The target is a SET domain-containing protein-lysine N-methyltransferase from Hyphomicrobiales. The site combines helices, loops and a little strand, with aromatic and aliphatic side chains among charged ones.

Target sequence: MLLVDTYLDKSRIQGMGVFAKHAISKGALVWRLDERFDRLIEVGVYESMAGPVKNYLDRYCYPRRSDPRFIVFEADDARYMNHAEEPNFGFLSENEAVALRDIAAGEELTCDYNIFFEDGFEFLGDR

Starting minibinder, 93 residues: GYDYNKMSDSNAKAVERFLRRVLKQPALARIYLRQAIRILYASSKKLTKSQKRKLREAGESIREKLDLSDEEEELVDEFFELVDSAEESDDDQ

The binder's first helix faces target Phe116 and Phe117, while its second runs from target Tyr46 and Asp58 toward Tyr113 and His83. All structures and outcomes here are computed, and binding was never measured. Each mutant places substitutions in the working design, the best binder so far.

With Phe18Leu + Arg21Tyr, is the binder predicted to become less sticky toward the target?

Prediction: No, about equally sticky, so the starting design stays. Binder Leu18 keeps target Phe117 but loses Phe116, while Tyr21 adds hydrogen bonds to the target backbone at Phe117 and Asp119. Loss and gain may cancel.

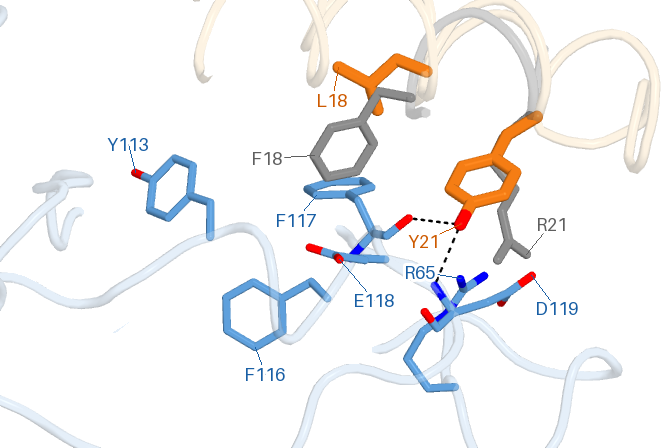
Arg21Tyr and Phe18Leu near target Phe116, Phe117 and Asp119, with old side chains gray, new ones orange and target residues blue. Only one of the repeated predictions is pictured each time, with dashes for its possible hydrogen bonds; the discussion ignores those that don't recur across predictions.

Is Met7His + Arg38Ser + Ser43Asn expected to strengthen binding?

Prediction: No, it is probably neutral and is not kept. Binder Ser38 gives up arginine's hydrogen bonds to target Arg59, Met81, Asn82 and Tyr113. The binder shifts, perhaps compensating: its His7 meets target Phe121 and its Lys45 pairs with target Glu85. Its Asn43 finds no lasting partner.

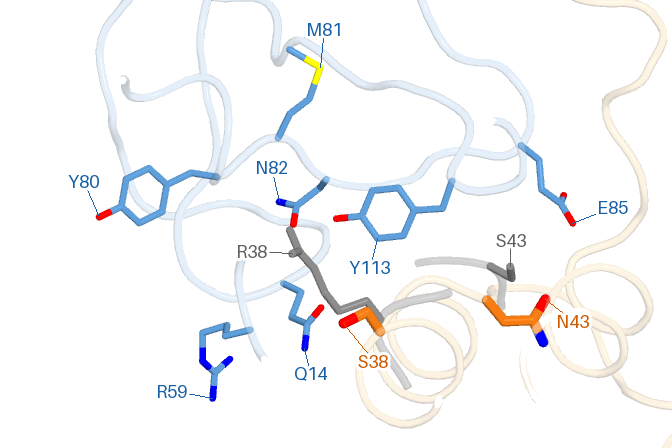
Arg38Ser and Ser43Asn with target Arg59, Asn82, Glu85 and Tyr113.

What happens to modelled binding when the binder carries Asn5Asp + Phe18His + Ala27Glu?

Prediction: Binding probably stays level, and nothing is adopted. Binder His18 retains target Phe117 without Phe116, and Asp5 stays off the interface. Binder Glu27 lies against target Val43 and Glu47, apparently tolerating the like charge.

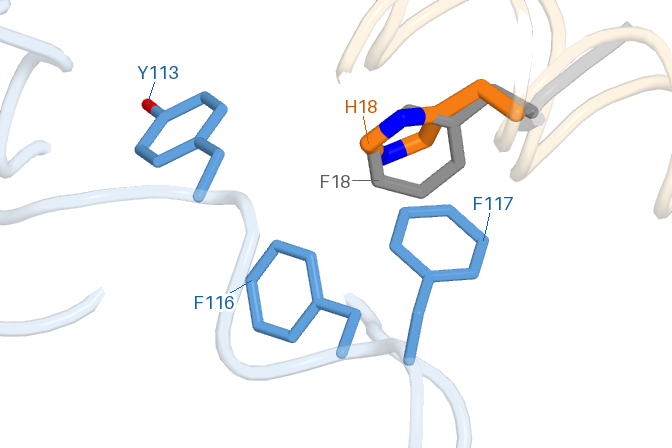
Phe18His beside target Tyr113, Phe116 and Phe117.

Does Ile31Asp + Arg38His make the modelled binder less sticky?

Prediction: Yes, far less, and the mutant is dropped. It has no reliable placement, so only the old contacts offer clues. Binder Ile31 sat among target Tyr46, Asp58, Cys61 and Ile71, a largely nonpolar pocket with an acidic edge that plausibly rejects aspartate. Histidine may also fall short of binder Arg38's partners.

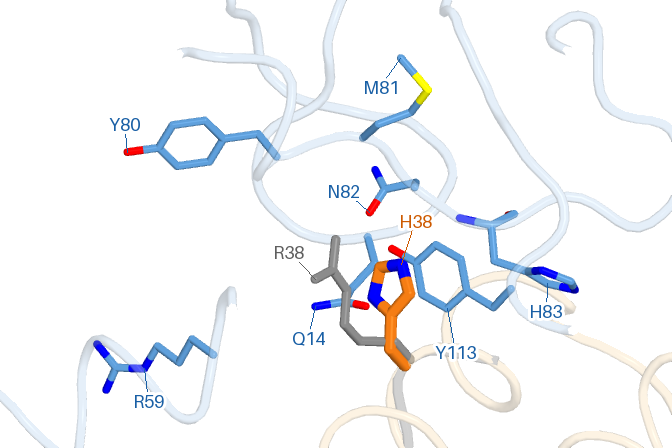
Arg38His, laid onto the earlier design's pose, near target Arg59, Met81, Asn82 and Tyr113.

Is Phe18Ile + Ala27Lys + Gln35Tyr likely to strengthen predicted binding?

Prediction: No, probably neutral, so the working design stands. Binder Lys27 forms a salt bridge with target Glu47, and Tyr35 spreads across target Tyr62, Tyr113, Phe116 and Phe117. Binder Ile18 loses target Phe116. The contacts do not clearly explain why the additions bring no gain.

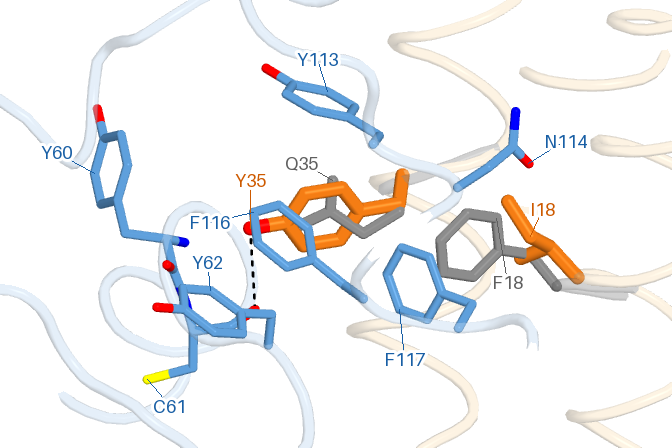
Gln35Tyr and Phe18Ile among target Tyr62, Tyr113, Phe116 and Phe117.

How does computed binding respond to Arg17Met + Leu28Lys + Arg38Asp?

Prediction: It probably deteriorates sharply, and the mutant is discarded with its position uncertain. Methionine cannot reproduce binder Arg17's salt bridge to target Asp119. Lysine brings charge where leucine touched target Val43, Tyr46 and Ile71, and aspartate cannot donate binder Arg38's hydrogen bonds. Any of these could be responsible.

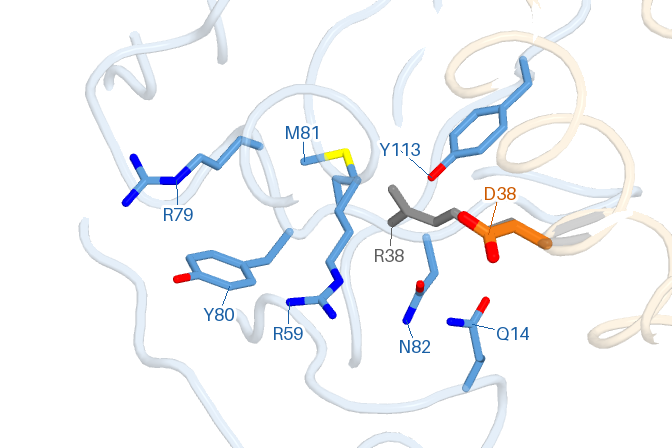
Arg38Asp with target Arg59, Met81, Asn82 and Tyr113.

With Ala27Ser + Ile39Val, is the binder expected to lose stickiness?

Prediction: No, it is about equally sticky, and the pair is set aside. Binder Ser27 adds a hydrogen bond to target Glu47, perhaps worth little in competition with water. The smaller Val39 touches target His83 and Tyr113, just as isoleucine did.

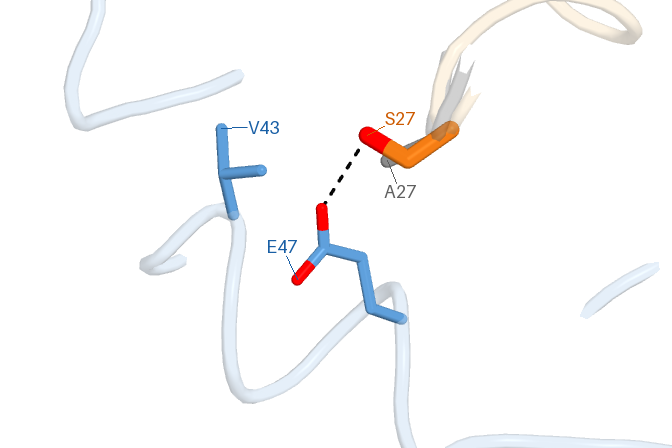
Ala27Ser beside target Val43 and Glu47.

Is Arg17Ser + Arg21Val + Ile31Asn predicted to strengthen binding?

Prediction: No, it probably weakens it greatly and is rejected. No dependable complex emerges. Both binder arginines lay against target Phe117, which shorter residues may miss. Asparagine puts a polar amide where binder Ile31 met target Tyr46 and Ile71, a plausible cost even without charge.

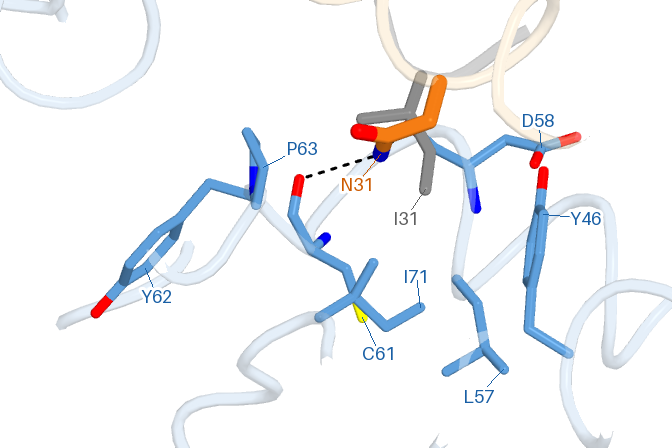
Ile31Asn with target Tyr46, Asp58, Cys61 and Ile71.

What happens to predicted binding with Phe18Lys + Ala27Asn + Tyr41His?

Prediction: It probably stays level, leaving the working design unchanged. Binder Lys18 loses target Phe116 but still touches Phe117 and hydrogen-bonds to the Tyr113 backbone. Binder Asn27 and His41 preserve contact with target Glu47 and Gln14, respectively, which may explain the tolerance.

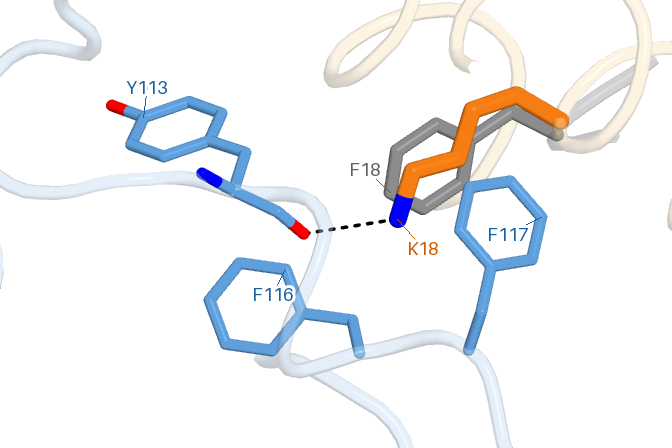
Phe18Lys near target Tyr113, Phe116 and Phe117.

Does the modelled binder become less sticky with Ser10Lys + Ala14Ile + Ile39Val?

Prediction: No, it becomes stickier, and this is the new working design. In the binder's first helix, Ser10 and Ala14 only grazed the target. Now Lys10 reaches target Glu85, and Ile14 rests on target His83 and Asn114. Binder Val39 keeps the same partners and appeared in a neutral mutant, so the two larger side chains seem the likelier contributors.

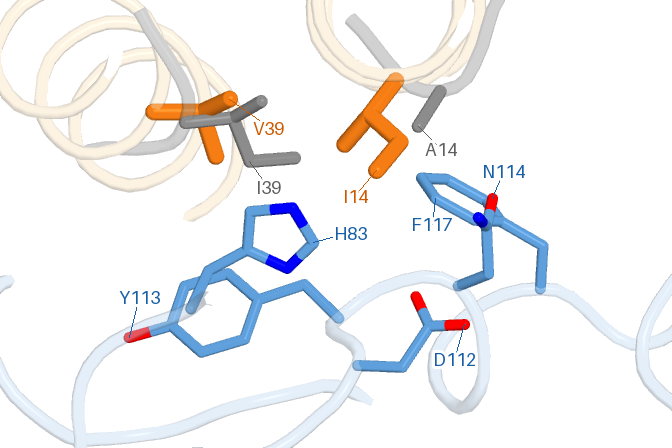
Ile39Val and Ala14Ile with target His83, Tyr113 and Asn114.

Is Ile14Ala + Phe18Tyr + Val39Ile likely to strengthen computed binding?

Prediction: No, it probably weakens it and is not kept. Binder Ala14 no longer reaches target His83, and Ile39 loses target Tyr113. Binder Tyr18 trades packing against target Tyr113 and Phe116 for a hydrogen bond to Asn114. Looser packing is a reasonable explanation, though no substitution is isolated.

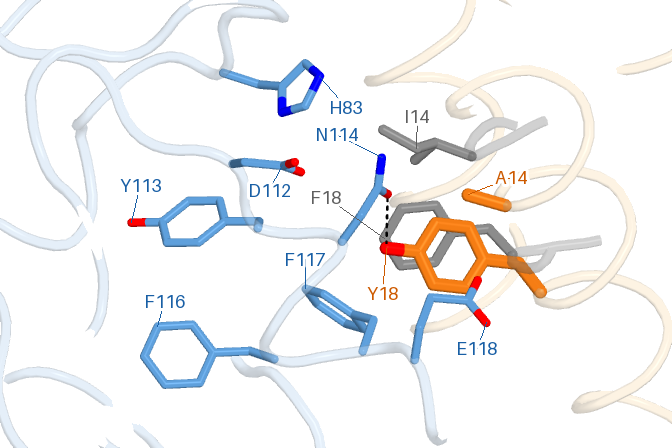
Phe18Tyr and Ile14Ala near target His83, Asn114, Phe116 and Phe117.

What becomes of modelled binding when the binder carries Arg30Gln + Glu71Tyr?

Prediction: It probably deteriorates greatly, so the working design holds. Arg30, in the binder's second helix, made a salt bridge to target Asp58 and a hydrogen bond to Asn55. Neutral glutamine still touches Asp58 but makes neither bond, which may account for the drop. Binder Tyr71 merely brushes those two residues.

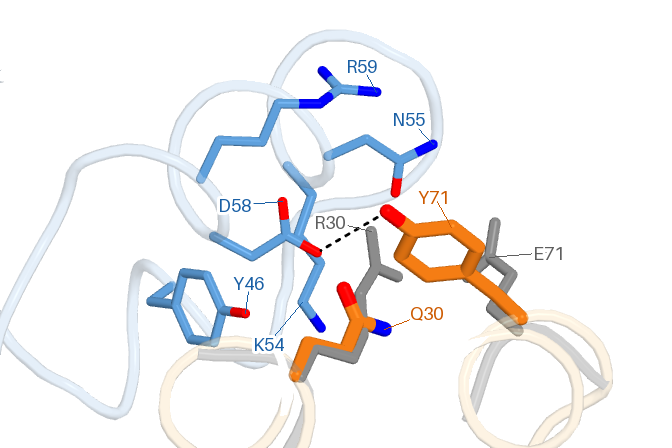
Arg30Gln and Glu71Tyr beside target Lys54, Asn55 and Asp58.

With Gln35Leu + Glu71Lys, is the binder predicted to be less sticky?

Prediction: No, stickier, and both substitutions enter the working design. Binder Leu35 exchanges a hydrogen bond to the target's Cys61 backbone for contact with the rings of Tyr62, Tyr113 and Phe116, surroundings that should suit a nonpolar residue. Binder Lys71 only skims target Asn55, though its reversed charge could also help.

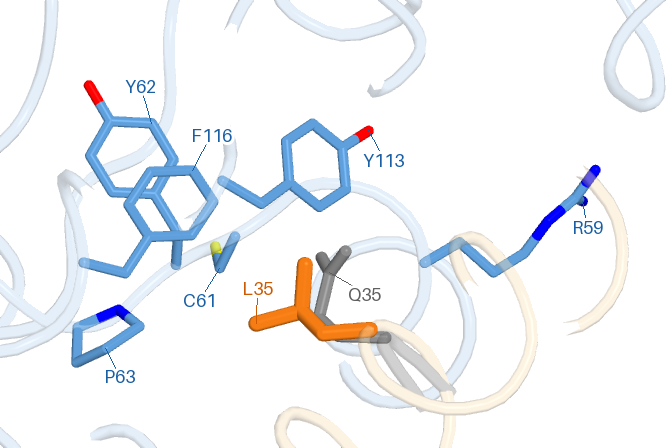
Gln35Leu among target Cys61, Tyr62, Tyr113 and Phe116.

Is Arg20Glu + Gln25Arg + Ser89Val expected to strengthen binding?

Prediction: Yes, likely, and this mutant becomes the working design. Arg25, in the binder's loop, keeps glutamine's hydrogen bond to the target's Pro68 backbone and also lies against that proline. Binder Glu20 and Val89 have no persistent target partners but could act indirectly. Elsewhere, binder Arg34 gains a salt bridge to target Asp58.

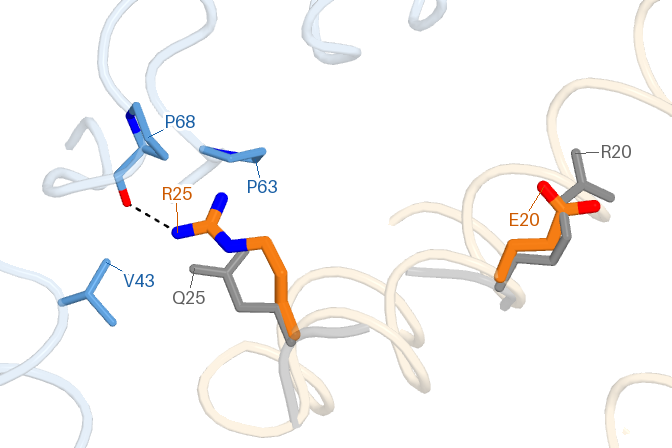
Gln25Arg and Arg20Glu with target Val43, Pro63 and Pro68.

How does predicted binding change with Phe18His + Arg25Asp + Val39Ile?

Prediction: It probably deteriorates steeply, and the mutant is dropped. The short binder Asp25 loses target Pro68, and His18 loses target Tyr113 and Phe116. Binder Ile39 keeps valine's partners. Since His18 was tolerated earlier, suspicion falls on Asp25, although the binder's Phe18 may matter more in this background.

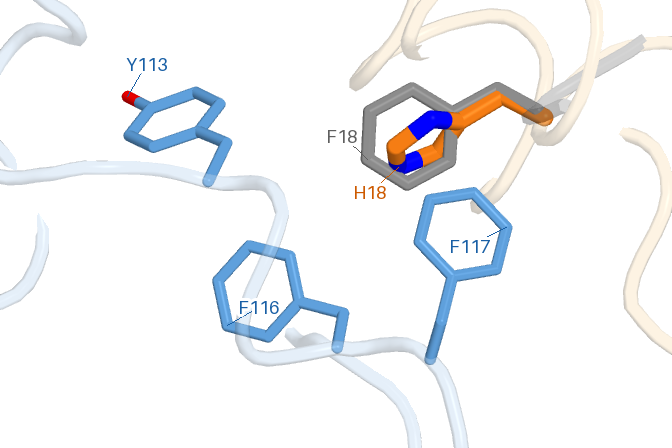
Phe18His with target Tyr113, Phe116 and Phe117.

Does Arg30Leu + Arg38Tyr leave the modelled binder less sticky?

Prediction: Yes, less sticky, so both arginines stay. Binder Leu30 touches target Asp58 but cannot pair with its charge, and binder Arg34 loses its salt bridge there too. Binder Tyr38 hydrogen-bonds to the target's Arg59 backbone instead of Asn82. The lost charge pairing is a plausible cause.

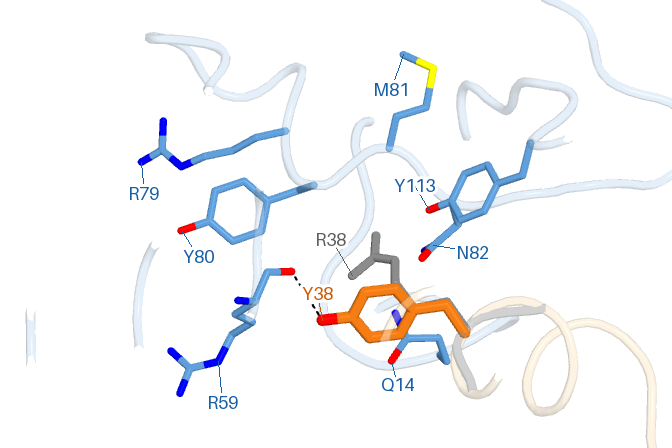
Arg38Tyr near target Gln14, Arg59, Asn82 and Tyr113.

Is Arg17Tyr + Ile31Leu likely to strengthen predicted binding?

Prediction: No, it probably weakens it and is not adopted. Binder Tyr17 keeps target Phe117 and bonds to the Glu118 backbone, but forfeits arginine's links to Asn114 and Asp119. Binder Leu31 retains isoleucine's neighbours and adds target Tyr62. The missing arginine is the more visible cost, though leucine's shape may also matter.

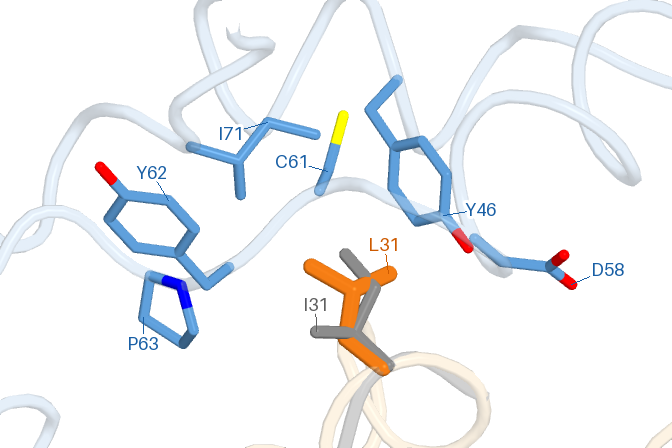
Ile31Leu among target Tyr46, Cys61, Tyr62 and Ile71.

What happens to computed binding with Arg17Ala + Arg25Met + Leu28Arg?

Prediction: It probably deteriorates, and the working design remains. Binder Ala17 loses the bonds to target Asn114 and Asp119, and Met25 leaves target Pro68. Binder Arg28 pairs with target Glu47 and bonds to the Pro68 backbone, but abandons Tyr46 and Ile71. The new polar contacts apparently do not cover these losses.

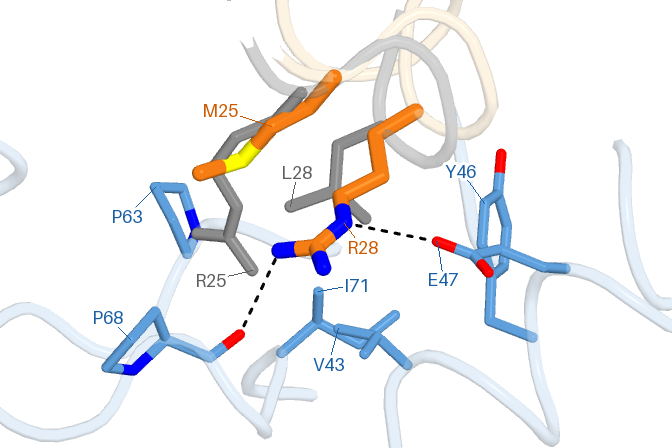
Leu28Arg and Arg25Met near target Tyr46, Glu47, Pro68 and Ile71.

The best design overall carries Ser10Lys + Ala14Ile + Arg20Glu + Gln25Arg + Gln35Leu + Ile39Val + Glu71Lys + Ser89Val. It is predicted to be far better than the start, with a confidently modelled interface.

Final sequence: GYDYNKMSDKNAKIVERFLERVLKRPALARIYLRLAIRVLYASSKKLTKSQKRKLREAGESIREKLDLSDKEEELVDEFFELVDSAEEVDDDQ

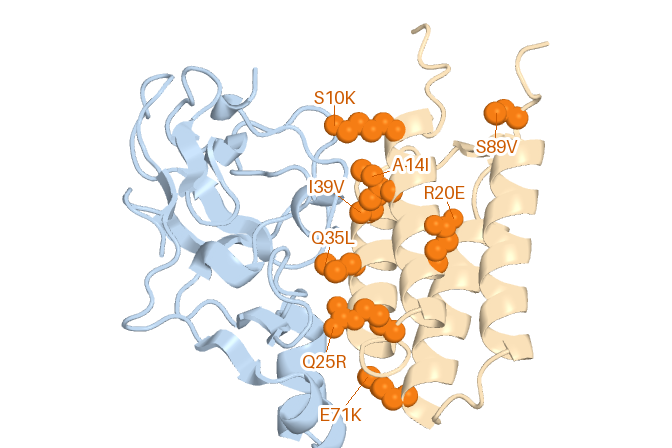
The whole final complex, with the target pale blue, the binder pale orange and side chains that differ from the start as orange spheres.

The predictions favor a nonpolar centre bordered by long, basic side chains, although each preference is inferred from grouped substitutions. At the centre, binder Leu28 and Ile31 cover target Tyr46 and Ile71, and binder Leu35 meets target Tyr113 and Phe116. Binder Ile14 fills space beside target Asn114 and Phe117, while binder Val39 suffices against target His83.

Around this centre, the favored pairings are binder Arg17 with target Asp119, binder Arg30 with target Asp58 and Asn55, binder Lys10 with target Glu85, and binder Arg25 with target Pro68. Binder position 27 accepts varied side chains. Position 18 does too in the starting design, but phenylalanine looks safer in the improved ones. Arginine is likewise the safest choice at binder position 38, although serine is tolerated in a shifted pose.

The predictions argue against polar or charged residues at binder positions 28 and 31, replacing the arginines at 17 and 30, and aspartate at 25. They also suggest that an added hydrogen bond or salt bridge is no assurance of a gain, especially when nonpolar packing is surrendered for it.